User: My target is ribonuclease H from Bacillaceae: MLEVYVDGAASGNPGPSGAGVVIKNKQQFISHQFYLGVLSNHEAEIFAVIKALEICKKEFPHEILSIRSDSKLVVDMIEKEHTKNSVFQPLLKQILTDMQAFPHCFIKWIPDNQNKNADKLAREIILLHKDKLT

The starting binder is a nanobody: QGQLVESGGGLVQPGGSLRLSCADAGDGFRSAAIAWYRQAPGKERELVARIYAIGFIYYADFVKGRFTISRDNAKSTLYLQMNSLKPEDTAMYYCAREEVDPGAEVNDYWGQGTRVTVSA

Modelled complex:
Amino acid sequence: MLEVYVDGAASGNPGPSGAGVVIKNKQQFISHQFYLGVLSNHEAEIFAVIKALEICKKEFPHEILSIRSDSKLVVDMIEKEHTKNSVFQPLLKQILTDMQAFPHCFIKWIPDNQNKNADKLAREIILLHKDKLT
Amino acid sequence: QGQLVESGGGLVQPGGSLRLSCADAGDGFRSAAIAWYRQAPGKERELVARIYAIGFIYYADFVKGRFTISRDNAKSTLYLQMNSLKPEDTAMYYCAREEVDPGAEVNDYWGQGTRVTVSA
Repeated sequence: MLEVYVDGAASGNPGPSGAGVVIKNKQQFISHQFYLGVLSNHEAEIFAVIKALEICKKEFPHEILSIRSDSKLVVDMIEKEHTKNSVFQPLLKQILTDMQAFPHCFIKWIPDNQNKNADKLAREIILLHKDKLT
Repeated sequence: QGQLVESGGGLVQPGGSLRLSCADAGDGFRSAAIAWYRQAPGKERELVARIYAIGFIYYADFVKGRFTISRDNAKSTLYLQMNSLKPEDTAMYYCAREEVDPGAEVNDYWGQGTRVTVSA
């Protein structure tokens, strides 16, 4: 089983956004970060899950995944398999489809203080992108 | 709030092609999902395709690979390439910029539409 920590961050709402992904078990600790462009905070959190599933589909297609997010909106819509937000509906459809590619894949809510590594990665890529533009 | 202007509609025969354009002068073009919708007479408006700021793309099931959405951020322009057109594609086509606010609500901004007619 892989523990997959995800966090989306935005500098503003909307603002420059990044995703942090930490994949770990007893033997592995793997970090990824992605600049996401200018997004709302909610979209950044949703795309962090999408990016994590893309990585895991490519790198760990036969693993059991426990995805961890500190976004109640993201966890709630995935657990309920439903959202009324028209912008989120196709994103949710993609997430649910990607989760079915694994033997078992589930999501768990965690408090912010348990997601510090993913948060740091997300905020760091925003800063690194800003430096490239100056 | 920005203004969106669609163009490229017209009359074509079944199997023909059209390319729709949407010029968006709004500040939010790069940060929002931007979509093509259509509305046939007597029917409700329906989503055709959406492109998200990060480049993720959604197509409605009825598109079945016939249409391609794309975005040129330098020109602030959204495109819809429409191939293999059918009479069922006859509608007014609208572009929309769909912004998500802090409360997770969608604030949308619409163009006036461009008409597509597909008839023998």

Where does it sit?

Reply: It covers a hydrophobic patch formed by target Leu36, Phe47, Val87, Phe88, Pro90 and Leu91, bordered by His42, Asn85 and Ser86. The nanobody's CDR2 lies over the Phe47 side and its CDR3 over the Phe88 side. Numbering runs sequentially along each chain, with no antibody scheme. All structures and outcomes here are computed predictions, not laboratory measurements.

User: What do Phe56Tyr and Tyr58Met do together in CDR2?

Reply: Predicted binding is reduced, so the starting design remains the parent. Tyr56 still lies against target Phe47 and Leu91, but trades packing against Gln94 for a hydrogen bond to it. Met58 touches target Pro90, as the tyrosine did. Either edit could be responsible.

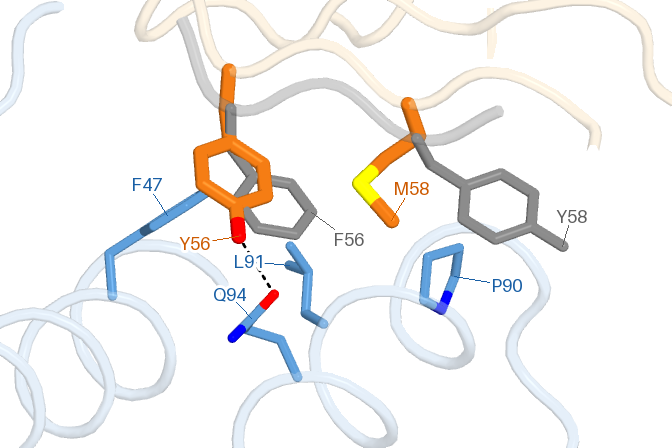
Phe56Tyr and Tyr58Met beside target Phe47, Pro90, Leu91 and Gln94, with old side chains gray, new ones orange and target residues blue. The close-ups each come from a single predicted structure, whose polar contacts are dashed; the discussion ignores those that don't recur across predictions.

User: How about Ala33Pro in CDR1 with Tyr58Asp?

Reply: The modelled interaction stays about the same, and neither edit is kept. Pro33 rests against target Val87, which alanine only grazed, while Asp58 maintains the contact with target Pro90. Both edits may be neutral, or their effects may cancel.

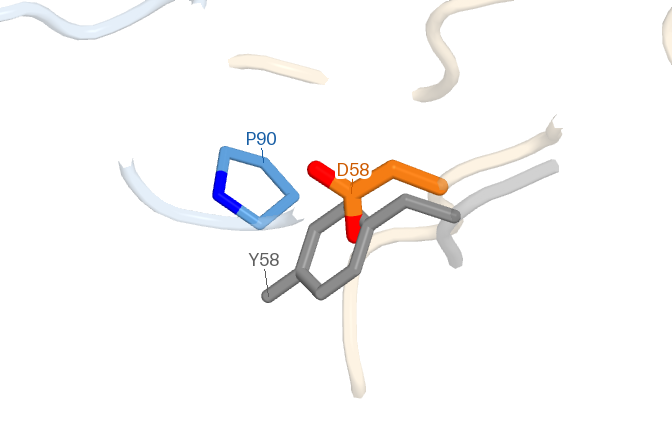
Tyr58Asp next to target Pro90.

User: And Tyr52Phe in CDR2?

Reply: The modelled interaction gets weaker, so Tyr52 stays. The ring still fits against target Phe47, Val87 and Leu91, but without the hydroxyl it cannot hydrogen-bond to the Val87 backbone. That bond probably helps anchor the ring within the patch.

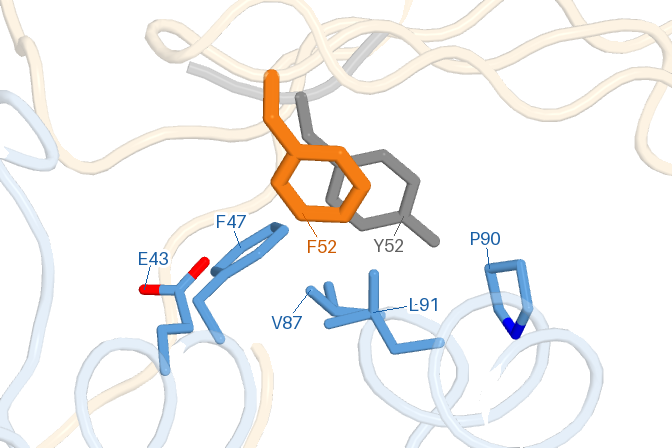
Tyr52Phe among target Glu43, Phe47, Val87, Pro90 and Leu91.

User: What happens with Phe56Trp?

Reply: Predicted binding improves, and this variant becomes the parent. Tryptophan keeps the contacts with target Phe47, Leu91 and Gln94 and also reaches Pro90. Its larger ring system likely covers more of this mostly nonpolar helical surface.

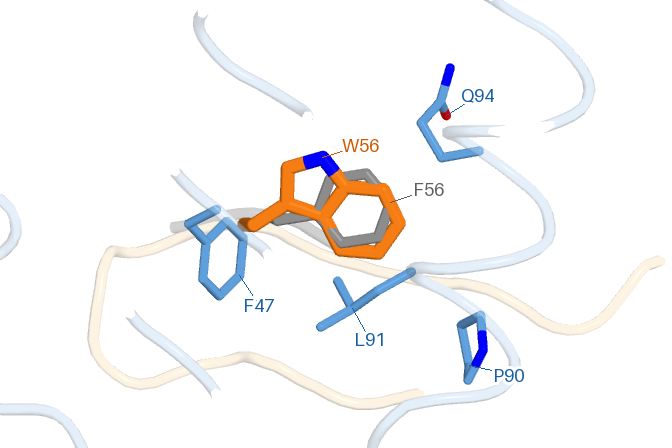
Phe56Trp with target Phe47, Pro90, Leu91 and Gln94.

User: What about Tyr58Trp, two residues along?

Reply: This edit reduces predicted binding and is dropped. Either ring lies against target Pro90, so the contacts do not explain the loss.

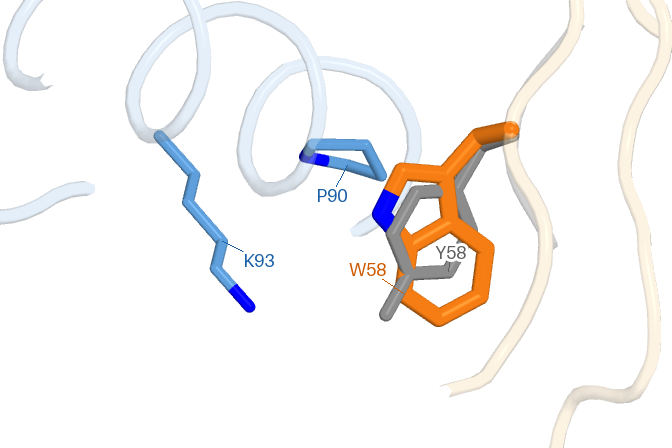
Tyr58Trp near target Pro90 and Lys93.

User: Suppose Tyr58Trp comes with Ala104Ser in CDR3?

Reply: The modelled interaction is far weaker than the parent's, and both edits are discarded. Trp58 still meets target Pro90. Ala104 nestled against target His42 and Phe88; serine gives up that packing for a hydrogen bond to His42, while retaining the backbone bond to Asn85. Binder Glu98 also loses contact with target Val87. Since Tyr58Trp alone costs less, serine probably adds to the damage, suggesting that a nonpolar methyl suits this spot.

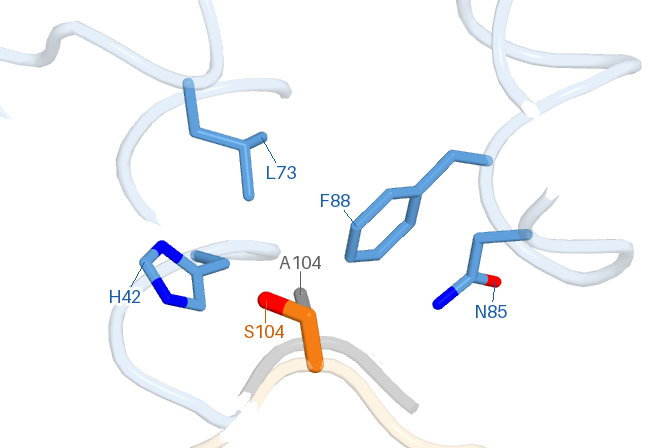
Ala104Ser amid target His42, Leu73, Asn85 and Phe88.

User: How does Tyr52Leu fare with Val100Leu in CDR3?

Reply: Predicted binding falls sharply, so the parent stands. The variant cannot be placed reliably on the target, leaving its contacts unknown. Leu52 lacks the ring and hydroxyl that Tyr52 uses, and Leu100 might crowd the space where valine meets target Ser40, Glu43, Val87 and Phe88. These possibilities cannot be separated here.

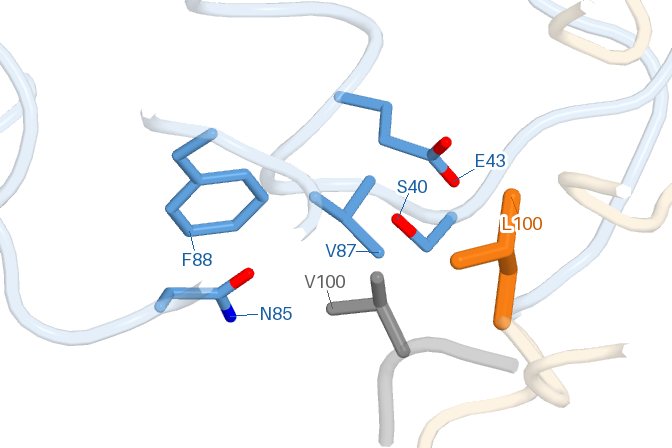
Val100Leu, with the variant overlaid on the parent's pose, near target Ser40, Glu43, Asn85, Val87 and Phe88.

User: What comes of pairing Ala33Pro with Pro102Glu in CDR3?

Reply: The modelled interaction gets stronger, and both edits carry forward. Pro33 presses against target Glu43 and Val87, where alanine only brushed Val87. Glu102 keeps proline's backbone hydrogen bond to target His42. Elsewhere, binder framework residue Asp61 gains a salt bridge to target Lys93, while binder Ile54 and Val100 lose contact with target Leu39 and Glu43, respectively. Adding one proline and removing another may shift how the loops sit, but neither edit can take sole credit.

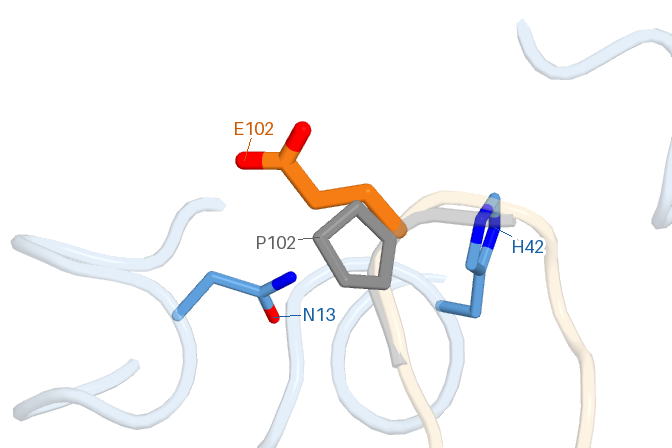
Pro102Glu alongside target Asn13 and His42.

User: And Ile54Thr in CDR2 with Asp108Glu in CDR3?

Reply: With this pair, predicted binding is improved, giving a new parent. Thr54 retains isoleucine's contacts with target Leu36 and Phe47 and adds Leu39. Glu108 just skims target Ser86, whereas aspartate had no lasting contact. The smaller, still branched threonine may fit better against the target strand, though the two edits are not separated.

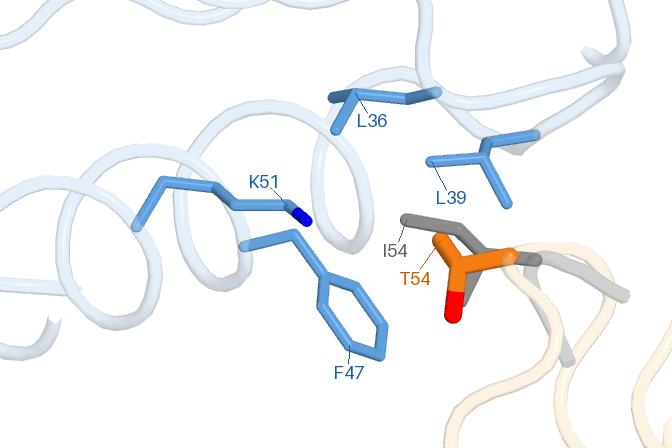
Ile54Thr with target Leu36, Leu39, Phe47 and Lys51.

User: What does Val106Thr do in CDR3?

Reply: It leaves predicted binding essentially unchanged, and Val106 stays. The similarly shaped threonine swaps packing against target Val87 for a hydrogen bond to Asn85, and binder Val100 picks up a contact with target His42. The gains and the loss appear to balance.

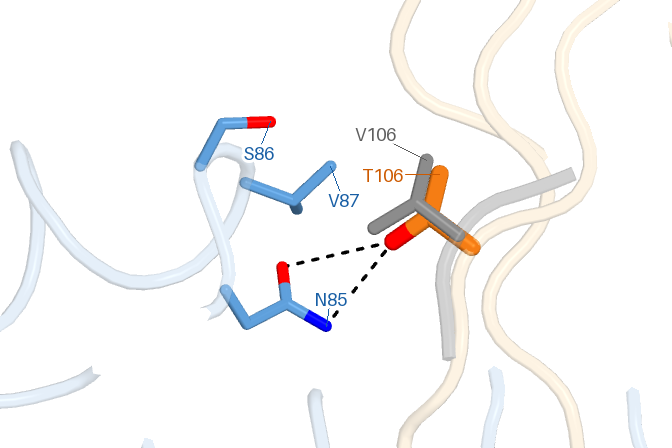
Val106Thr beside target Asn85, Ser86 and Val87.

User: What about Arg30Lys in CDR1, plus the reversal Glu108Asp?

Reply: The modelled interaction hardly changes, so the parent is retained. Either residue at 30 only grazes target Val38, and Asp108 gives up the faint touch on target Ser86. Both positions look peripheral, which hints, without proving it, that Thr54 mattered more in the earlier pair.

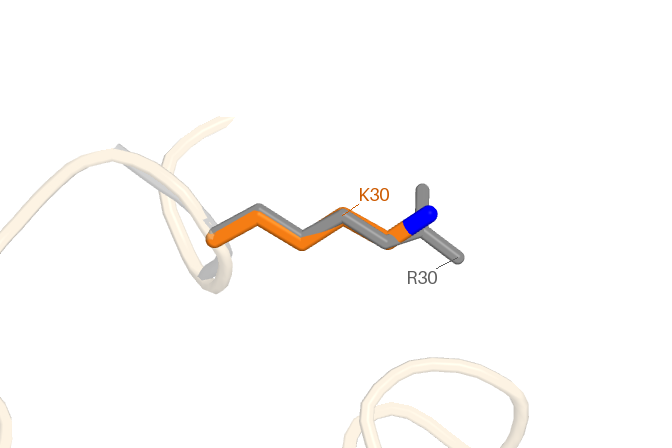
Arg30Lys, with no target residue near enough to draw.

User: How does Arg50Pro in CDR2 turn out?

Reply: Predicted binding holds roughly level, and the edit is not adopted. Arginine's hydrogen bond to the target Ser86 backbone disappears, and proline scarcely reaches target Pro90. However, binder Tyr58 now packs against and hydrogen-bonds to target Lys93, and binder Glu98 bonds to target Ser86, which may compensate.

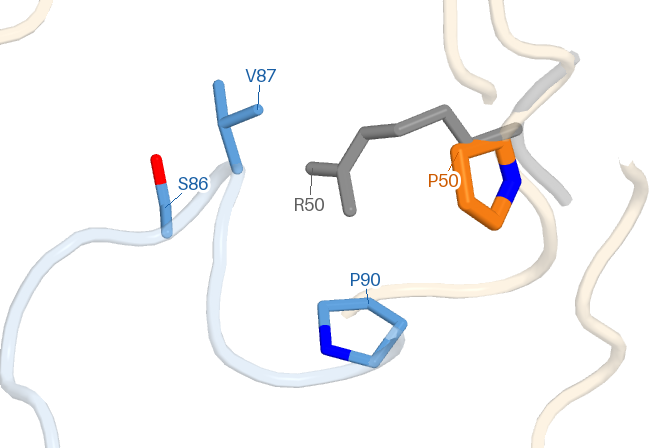
Arg50Pro near target Ser86, Val87 and Pro90.

User: And Arg50Leu combined with Val100Tyr?

Reply: The modelled interaction becomes much weaker, and neither edit is kept. No dependable binding pose emerges. In the parent, Arg50 bonds to target Ser86 and Val100 sits against target Val87 and Phe88. Because position 50 tolerates proline, the bulky Tyr100 is the likelier cause, although Leu50 could contribute.

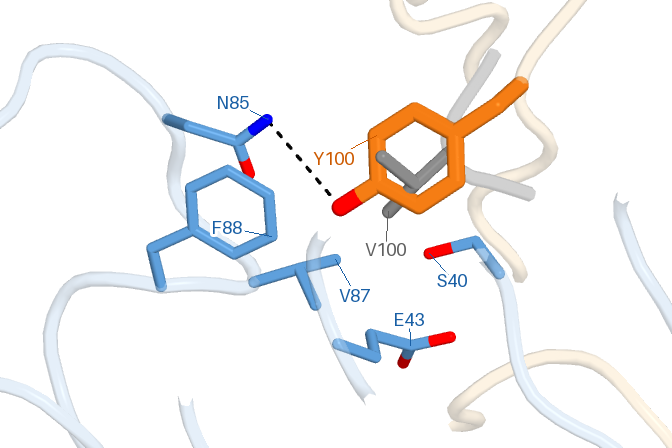
Val100Tyr, with the variant superimposed on the parent's pose, among target Ser40, Glu43, Asn85, Val87 and Phe88.

User: What is the effect of Trp56Arg?

Reply: Predicted binding is greatly reduced, so Trp56 remains. Arginine still touches target Phe47 and forms a salt bridge with target Glu54, but abandons Pro90, Leu91 and Gln94. Binder Ser31 and Pro33 also lose their contacts with target Pro14 and Glu43, respectively. A charge pair apparently cannot replace broad aromatic packing here.

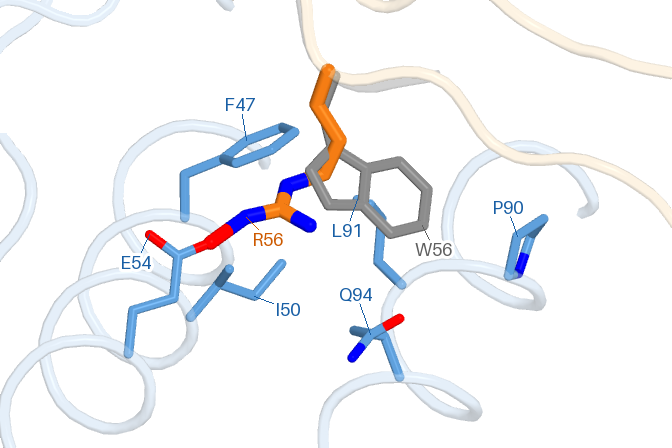
Trp56Arg with target Phe47, Ile50, Glu54, Pro90, Leu91 and Gln94.

User: How do Val100Ala and Glu102Gln do together?

Reply: They weaken the modelled interaction markedly, and the parent stays. Ala100 touches target Val87 but no longer Phe88, and Gln102 loses the backbone bond to target His42. Binder Ala104 comes away from target His42 and Phe88, as does binder Pro33 from target Glu43. Valine may help brace CDR3 against the target, but either edit could cause this loosening.

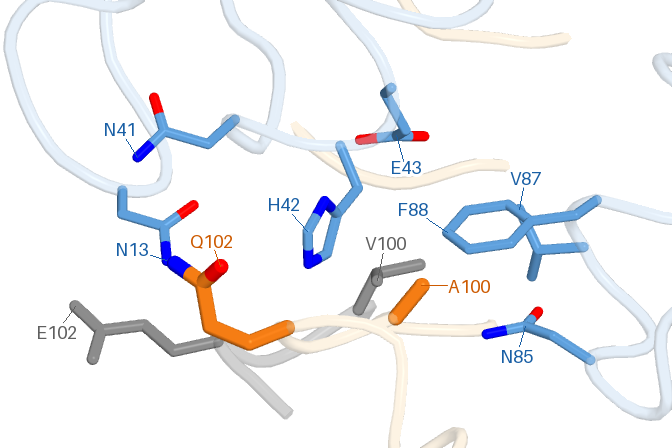
Val100Ala and Glu102Gln near target Asn13, Asn41, His42, Glu43, Asn85, Val87 and Phe88.

User: Which design comes out best overall?

Reply: The current parent, carrying Ala33Pro, Ile54Thr, Phe56Trp, Pro102Glu and Asp108Glu. Its predicted binding is far better than the starting design's, and its interface is modelled with confidence.

Its sequence is: QGQLVESGGGLVQPGGSLRLSCADAGDGFRSAPIAWYRQAPGKERELVARIYATGWIYYADFVKGRFTISRDNAKSTLYLQMNSLKPEDTAMYYCAREEVDEGAEVNEYWGQGTRVTVSA

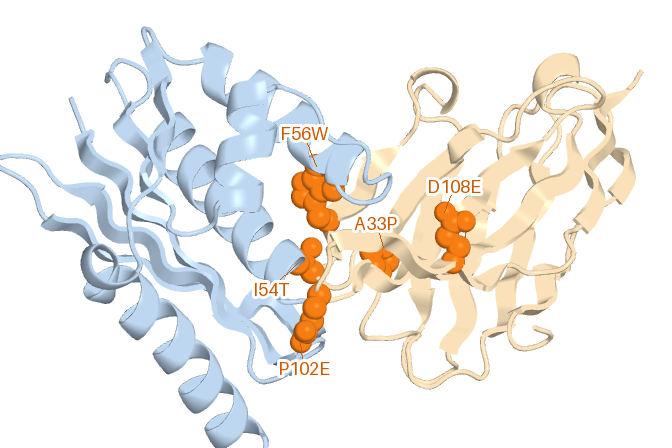
The whole final complex, with the target pale blue, the binder pale orange and side chains that differ from the start as orange spheres.

User: What does this target want from a binder?

Reply: The predictions favor two CDR2 aromatics over target Phe47 and Leu91: tyrosine at 52, whose hydroxyl bonds to the target Val87 backbone, and tryptophan at 56 for broad coverage. In CDR3 they favor compact nonpolar side chains against target Phe88, with valine at 100 and alanine at 104. Binder Pro33 with Glu102, and Thr54 with Glu108, are favored as pairs, while positions 30, 50, 106 and 108 appear to allow some variation.

They argue against removing the hydroxyl at binder position 52, or placing arginine at 56, tryptophan at 58 and probably serine at 104. Enlarging or shrinking Val100 also looks risky, though that evidence comes only from paired edits. Across these variants, a new hydrogen bond or salt bridge does not improve predicted binding when the edited side chain gives up packing to make it.